The site on this target, an antitoxin Xre-like helix-turn-helix domain-containing protein from Idiomarinaceae, posed a mixed chemical problem. Its helices and loops presented aliphatic and aromatic side chains beside exposed backbone, so a nanobody had to cover nonpolar surface while satisfying nearby polar groups. All structures and outcomes described here came from calculation, and none was measured.

Target sequence: MSYALSVNPIVFKERNNAYTLNDDQVAVSRFKRILEEWGVQPALWANILVGISIQTIEAPEQKLDQRLTPDQRERLFLVASYDDALKALFLQEQHRREWIQNKHQSLDGYSPLDILTCGSLLAMDELNDYLQRIIRS

Starting nanobody: EVQLVESGGGLVQAGGSLRLSCAASGSTLSGGLMRWYRQAPGKQRELVASISYDGTLKYVDSVKGRFTISRDNAENTLYLQMNSLKPEDTAVYYCWDALIALTYGDYWGQGTQVTVSS

Backbone model:
């Protein structure tokens, strides 16, 4: 195989075309809940969900009036994926909160929060791959 | 400084039993995903047993029915009860914890040597 992608372009397009505004609003509400559980300050939410204001993330059913971009949906998917992975890896909520916020040698001295807030979707995807490798025995 | 300390290994005759222990110092074990690995001379480290956050147990086929993984979260300790030991179980045994792995990466304790004579 001379050309390989981790993302199937047809599947990606079809998935994004299937999302409604209501689906996006629900996904943003889940994002907010996850970040609150992790203890992430609201000032940082828009650094993770780039292009959506903090005020809209606070109240997506009232304030999100346009469908999300594919990039924004991918960010929401990755955060949900981290939530699922961390719940499988750590029994206690406090361990999950601390892991998200603290700097780790395993991440070259960065925190997961540094990675999430840096603006790079590639960095967020790399963190997801790392968590999936740990879970897969 | 975080430290994993494996203990309970030794020399035992085939058919015998050993109980391995793993304790952490400087941290709590995750109470979530925890594992035992082993490494025989000249071989890659291999998974032996795991215990999931909900208590689900998994074992490599060669130890099913003979080994039991367990933990005591109050004592911050992981155990491996090894019964009906065989010469092919001879290895250095290492514990693994998700919190330590996700903090330090390629951290392993010194392990504990298990030697099973025929």
């Amino acid at each position: 195989m001379s050309y390989a992608l981790s993302v199937n372009p047809i599947v990606f397009k079809e998935r994004n075309n299937a999302y409604t505004l209501n689906d996006d609003q629900v996904a943003v509400s889940r994002f907010k809940r996850i970040l609150e559980e992790w203890g992430v300050q609201p000032a940082l939410w828009a650094n993770i969900l780039v292009g959506i204001s903090i005020q809209t993330i606070e109240a997506p059913e009232q304030k999100l009036d346009q469908r999300l971009t594919p990039d924004q949906r991918e960010r929401l998917f990755l955060v949900a994926s981290y939530d699922d992975a961390l719940k499988a890896l750590f029994l206690q909520e406090q361990h999950r909160r601390e892991w998200i916020q603290n700097k780790h040698q395993s991440l070259d001295g960065y925190s997961p929060l540094d990675i999430l807030t840096c603006g790079s979707l590639l960095a967020m995807d790399e963190l997801n791959d790392y968590l999936q490798r740990i879970i897969r025995s | 400084e975080v430290q994993l300390v494996e203990s309970g290994g030794g020399l035992v005759q085939a058919g015998g039993s050993l109980r391995l222990s793993c304790a952490a110092s400087g941290s709590t074990l995750s109470g979530g995903l925890m594992r035992w690995y082993r490494q025989a001379p000249g071989k890659q480290r291999e998974l032996v047993a795991s215990i999931s956050y909900d208590g689900t147990l998994k074992y490599v086929d060669s130890v099913k029915g003979r080994f039991t993984i367990s933990r005591d979260n109050a004592e911050n300790t992981l155990y491996l009860q090894m019964n009906s030991l065989k010469p092919e179980d001879t290895a250095v045994y290492y514990c693994w914890d998700a919190l330590i792995a996700l903090t330090y990466g390629d951290y392993w304790g010194q392990g504990t040597q298990v030697t099973v004579s025929s």

Residues were numbered sequentially along each chain, without an antibody numbering scheme. In the starting model, binder Leu33 paired its backbone with target Leu89, binder Leu102 lay among hydrophobic target side chains, and binder Arg35 and Thr103 hydrogen-bonded to target backbone. Each design was compared with the template, the best sequence up to that point. Edits always refer to the binder.

## Design 1: positions 33 and 105

Leu33 to Pro in CDR1, with Gly105 to Ser in CDR3, was computed to be strongly unfavorable. Leu33 had rested against target Leu89 and shared a backbone hydrogen bond with it, whereas Gly105 only grazed target Ser106. The variant could not be placed reliably. Proline lacks an amide hydrogen and may have disturbed the pairing, although the edits were not separated.

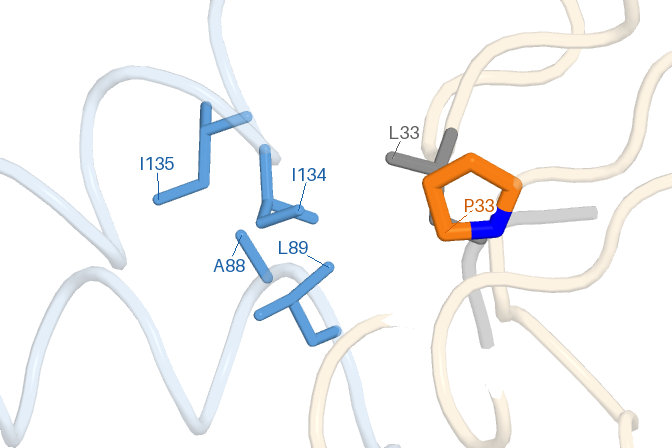
Leu33 to Pro near target Ala88, Leu89, Ile134 and Ile135, with the old side chain gray, the new one orange and target residues blue. Throughout, dashed lines are the polar contacts of just the one model drawn; the discussion ignores those that don't recur across predictions.

## Design 2: positions 53 and 99

Combining Tyr53 to Phe in CDR2 with Leu99 to Pro in CDR3 was also computed to be highly unfavorable. The original residues had touched target Ala88 and Phe90, respectively, and no dependable binding mode remained. Proline could have distorted CDR3, but an effect of losing the tyrosine hydroxyl could not be excluded.

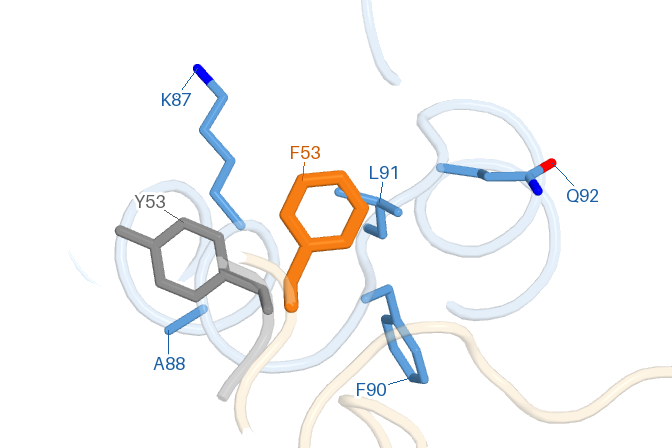
Tyr53 to Phe, overlaid on the template's pose, near target Lys87, Ala88 and Phe90.

## Design 3: positions 102 and 104

Leu102 to Lys and Tyr104 to Phe, both in CDR3, gave a design computed to be very unfavorable. Leu102 had nestled among target Leu89, Phe90, Trp99, Tyr130 and Leu131, its backbone hydrogen-bonded to target Trp99 and Ser106. Tyr104 had merely brushed target Gln105 and Ser106. The new pose was uncertain, plausibly because burying a charge in a hydrophobic pocket is costly.

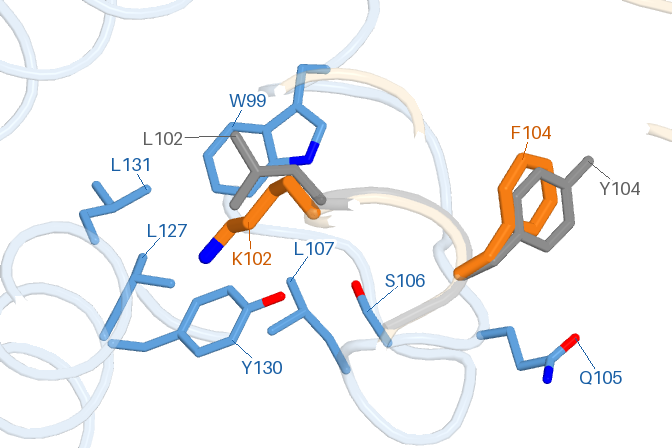
Leu102 to Lys and Tyr104 to Phe, overlaid on the template's pose, near target Trp99, Gln105, Ser106 and Tyr130.

## Design 4: position 28

On its own, Thr28 to Ile in CDR1 was computed to be unfavorable. The threonine had only skimmed target His95, yet the isoleucine variant lacked a well-defined pose. So marginal a contact did not explain the result.

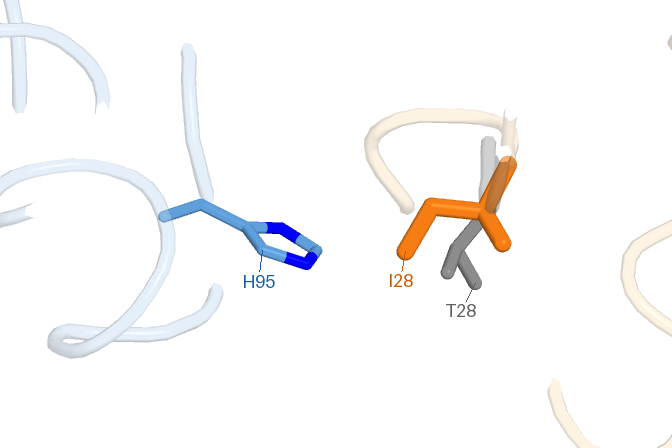
Thr28 to Ile beside target His95.

## Design 5: positions 30 and 53

The edits Ser30 to Trp and Tyr53 to Trp were together computed to be strongly unfavorable. Ser30 in CDR1 had lain against target Phe90, and Tyr53 against target Ala88. With both enlarged, the complex could not be modelled with confidence. Either indole may have crowded this stretch of the target.

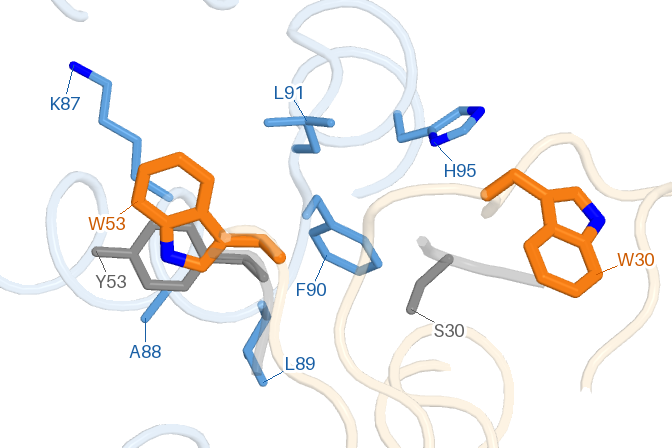
Ser30 to Trp and Tyr53 to Trp near target Ala88, Phe90, Leu91 and His95.

## Design 6: positions 32 and 102

Gly32 to Ala in CDR1, paired with Leu102 to Tyr, was computed to be unfavorable by a wide margin. Gly32 had sat at the fringe of target Leu89, Phe90 and Leu91, while Leu102 filled the hydrophobic pocket. No trustworthy pose emerged. A rigid phenol may have fitted that pocket poorly, and the alanine's effect remained unknown.

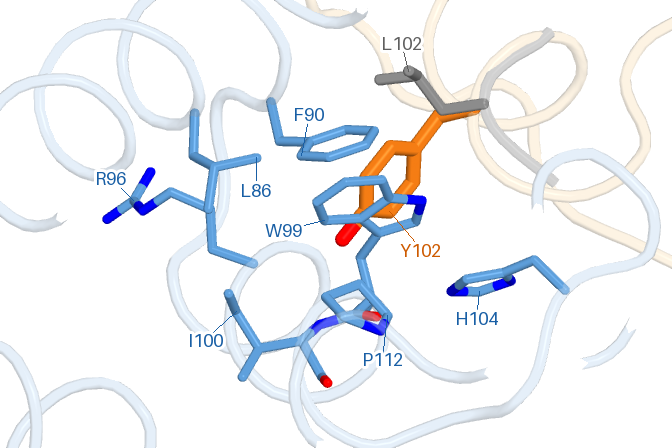
Leu102 to Tyr, overlaid on the template's pose, near target Leu86, Phe90 and Trp99.

## Design 7: positions 33 and 53

Leu33 to Ile with Tyr53 to Phe was computed to be highly unfavorable. Both edits were conservative, but the former contacts with target Leu89 and Ala88 gave way to an uncertain arrangement. Isoleucine branches next to the backbone and might have hindered pairing with Leu89, though either edit could have been responsible.

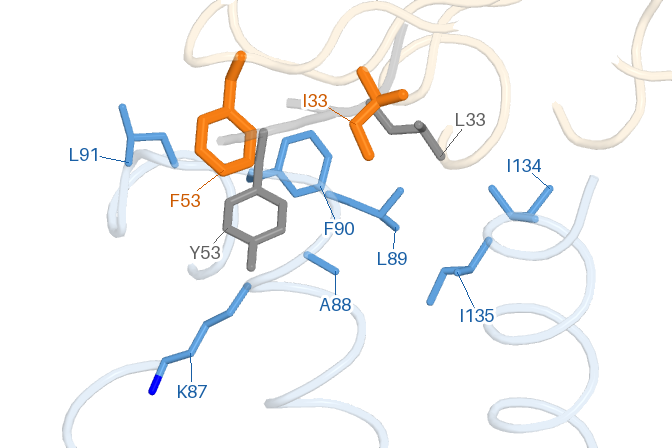
Leu33 to Ile and Tyr53 to Phe near target Ala88, Leu89 and Phe90.

## Design 8: positions 102 and 104

When Leu102 to Phe accompanied Tyr104 to Asp, the result was computed to be very unfavorable, and the binder's placement became unreliable. Phenylalanine kept the pocket residue hydrophobic, which hinted that shape mattered as well. However, the new charge at position 104, formerly in faint contact with target Gln105 and Ser106, could also have contributed.

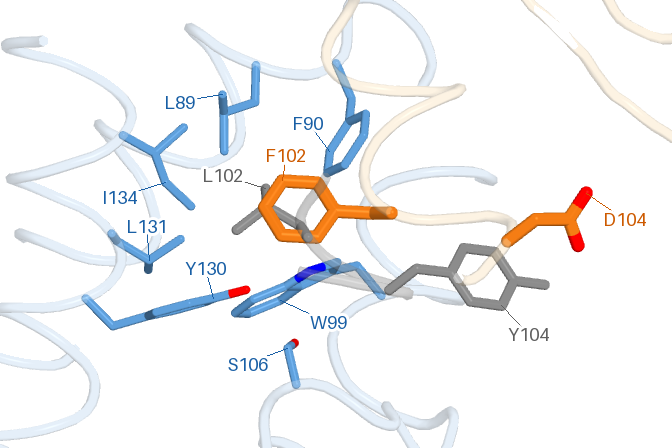
Leu102 to Phe and Tyr104 to Asp near target Phe90, Trp99, Ser106 and Tyr130.

## Design 9: positions 52 and 53

Ser52 to Asn and Tyr53 to Val, both in CDR2, were jointly computed to be strongly favorable. Where tyrosine had engaged only target Ala88, valine lay along Ala88, Leu89, Phe90 and Leu91. Position 52 made no lasting contact before or after, and binder Leu102 lost its contact with target Leu131. A compact side chain probably let CDR2 settle closer than an aromatic ring allowed, although asparagine may have helped indirectly. Both edits entered the template.

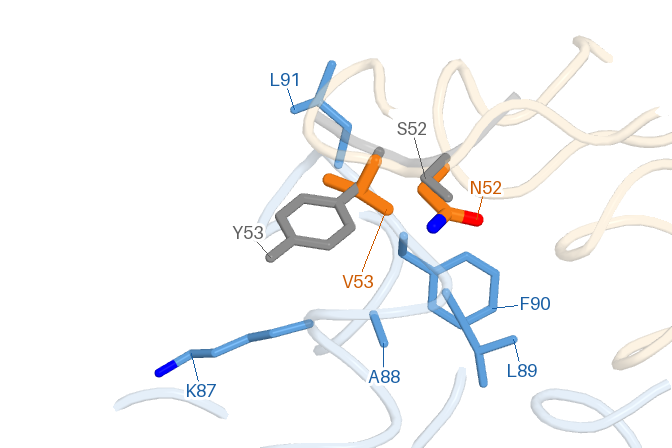
Ser52 to Asn and Tyr53 to Val near target Ala88, Leu89, Phe90 and Leu91.

## Design 10: position 102

The single edit Leu102 to Ile was computed to be highly unfavorable. In the template, leucine contacted target Leu89, Phe90, Trp99, Tyr130 and Ile134, whereas its isomer yielded no credible pose. Since size and hydrophobicity were essentially unchanged, the pocket appeared to require leucine's particular shape, consistent with the designs carrying Lys, Tyr or Phe there.

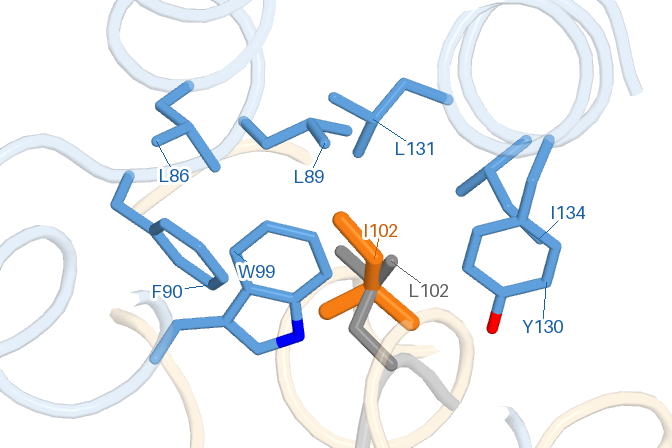
Leu102 to Ile among target Leu89, Phe90, Trp99, Tyr130 and Ile134.

## Design 11: position 33

Made alone, Leu33 to Ile was computed to be strongly unfavorable. The side-chain contact and backbone hydrogen bond with target Leu89 could no longer be assigned, because the pose was ill defined. Isoleucine, like proline, restricts the local backbone, so this pairing may have depended on leucine's less hindered geometry.

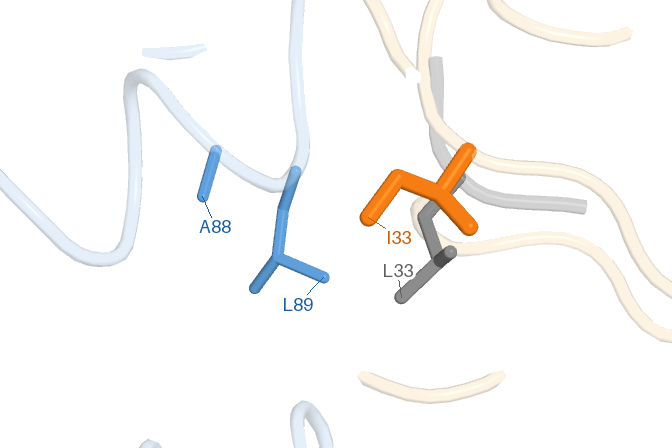
Leu33 to Ile beside target Ala88 and Leu89.

## Design 12: position 99

Leu99 to Trp was computed to be favorable. Leucine had reached only target Phe90. The indole kept that contact and extended to His95, Glu98 and Trp99 on the adjacent target helix. Its broad face probably covered surface that a smaller residue left exposed, and the edit was carried into the template.

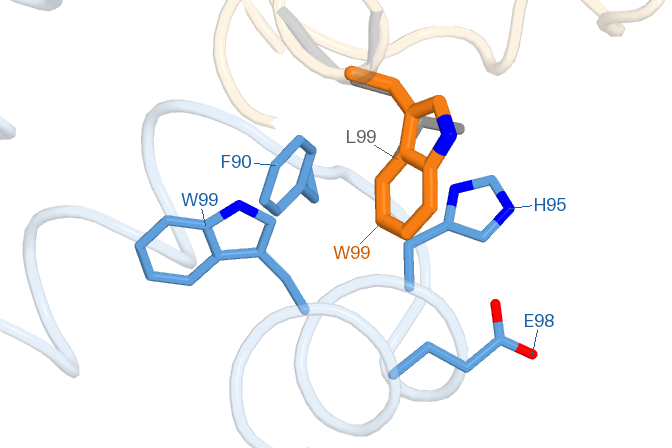
Binder Leu99 to Trp against target Phe90, His95, Glu98 and Trp99.

## Design 13: positions 102 and 105

A design bearing Leu102 to Tyr and Gly105 to Tyr was computed to be very unfavorable. Rings replaced both the pocket leucine and a glycine that scarcely met target Ser106, leaving the binding mode unresolved. This agreed with a shape-selective pocket, although losing glycine's flexibility could also have strained CDR3.

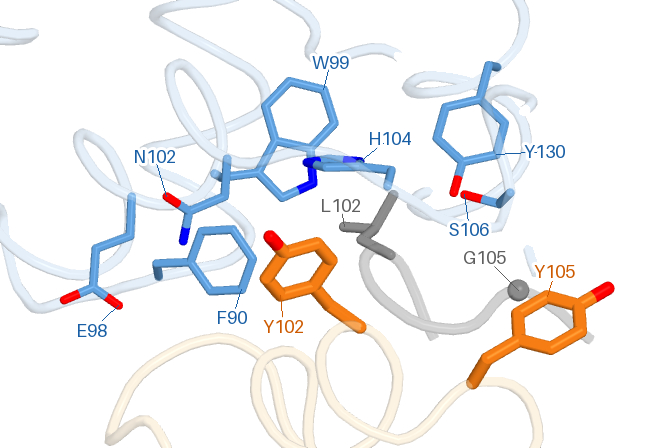
Leu102 to Tyr and Gly105 to Tyr near target Phe90, Trp99, Ser106 and Tyr130.

## Design 14: positions 32 and 104

Together, Gly32 to Asp and Tyr104 to Arg were computed to be favorable. In place of glycine's glancing contacts, aspartate rested on target Phe90 and hydrogen-bonded to target His95 and the backbone of target Leu91. Arg104 only brushed target Gln105 and Ser106, where tyrosine had by then lain against Gln105, while binder Thr103 gained contact with target His104. The aspartate's hydrogen bonds offered the likelier explanation, but the edits were not isolated. Both joined the template.

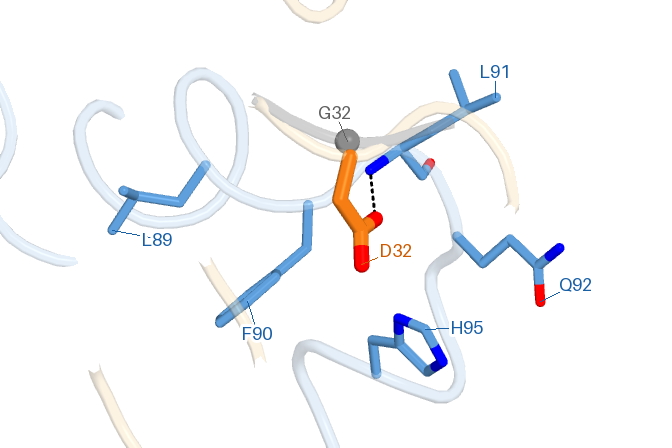
Gly32 to Asp near target Phe90, Leu91 and His95.

## Design 15: positions 30 and 32

Ser30 to Glu with Asp32 to Ser was computed to be strongly unfavorable. Position 30 stayed peripheral, near target Gln92 and His95. Ser32 lost the aspartate's hydrogen bonds and only grazed target Leu89 and Phe90. Elsewhere, binder Gly31 and Ala101 gained backbone hydrogen bonds to target Leu91 and Tyr130, respectively, and binder Leu102 regained contact with target Leu131. These gains did not compensate, which suggested that the carboxylate was useful specifically at position 32, although Glu30 may have carried its own cost.

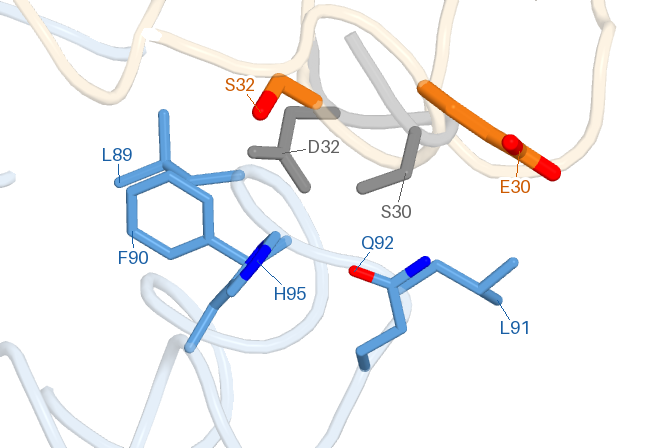
Ser30 to Glu and Asp32 to Ser near target Phe90, Leu91, Gln92 and His95.

## Design 16: position 98

In CDR3, Ala98 to Phe was computed to be highly unfavorable. The alanine methyl had fitted against target Leu89 and Phe90, and the variant had no reliable pose. There was probably too little room for a ring.

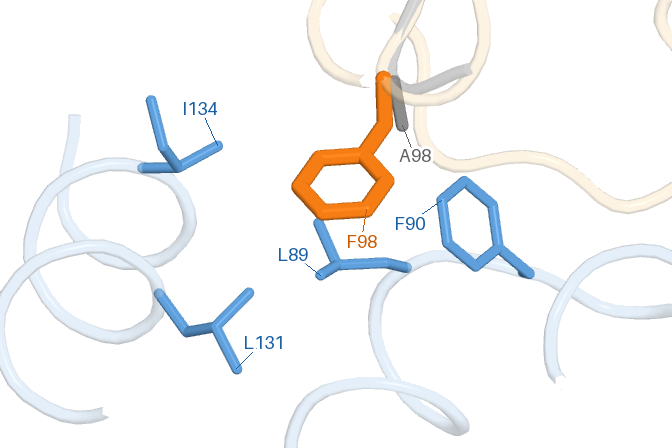
Ala98 to Phe, overlaid on the template's pose, near target Leu89, Phe90, Leu131 and Ile134.

## The resulting interface

Design 14 was the best overall, combining Gly32 to Asp, Ser52 to Asn, Tyr53 to Val, Leu99 to Trp and Tyr104 to Arg. It was computed to be far more favorable than the starting nanobody, and its interface was predicted with confidence.

Final nanobody: EVQLVESGGGLVQAGGSLRLSCAASGSTLSGDLMRWYRQAPGKQRELVASINVDGTLKYVDSVKGRFTISRDNAENTLYLQMNSLKPEDTAVYYCWDAWIALTRGDYWGQGTQVTVSS

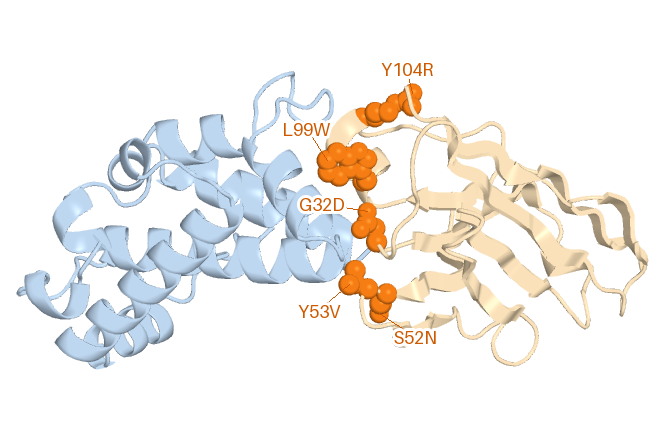
The final complex, with the target pale blue, the binder pale orange and side chains differing from the start as orange spheres.

The predictions favored a binder fitted closely around target Leu89 and Phe90. Leucine was preferred at binder position 102, in the hydrophobic pocket, and at position 33, where the backbone paired with target Leu89. Around these, the models favored small nonpolar side chains at 53 and 98, a broad aromatic at 99, and an aspartate at 32 able to hydrogen-bond to target Leu91 and His95. Binder Arg35 and Trp96 engaged the region of target Ile134, and binder Thr103 paired with the backbone of target Gln105 and Ser106, but none of these was varied.

The predictions argued most directly against isoleucine at binder positions 28, 33 and 102, and against a bulky ring at 98. Less directly, since those edits came in pairs, they disfavored proline at 33 or 99, charged or aromatic residues at 102, aromatics at 53 and removal of the carboxylate at 32.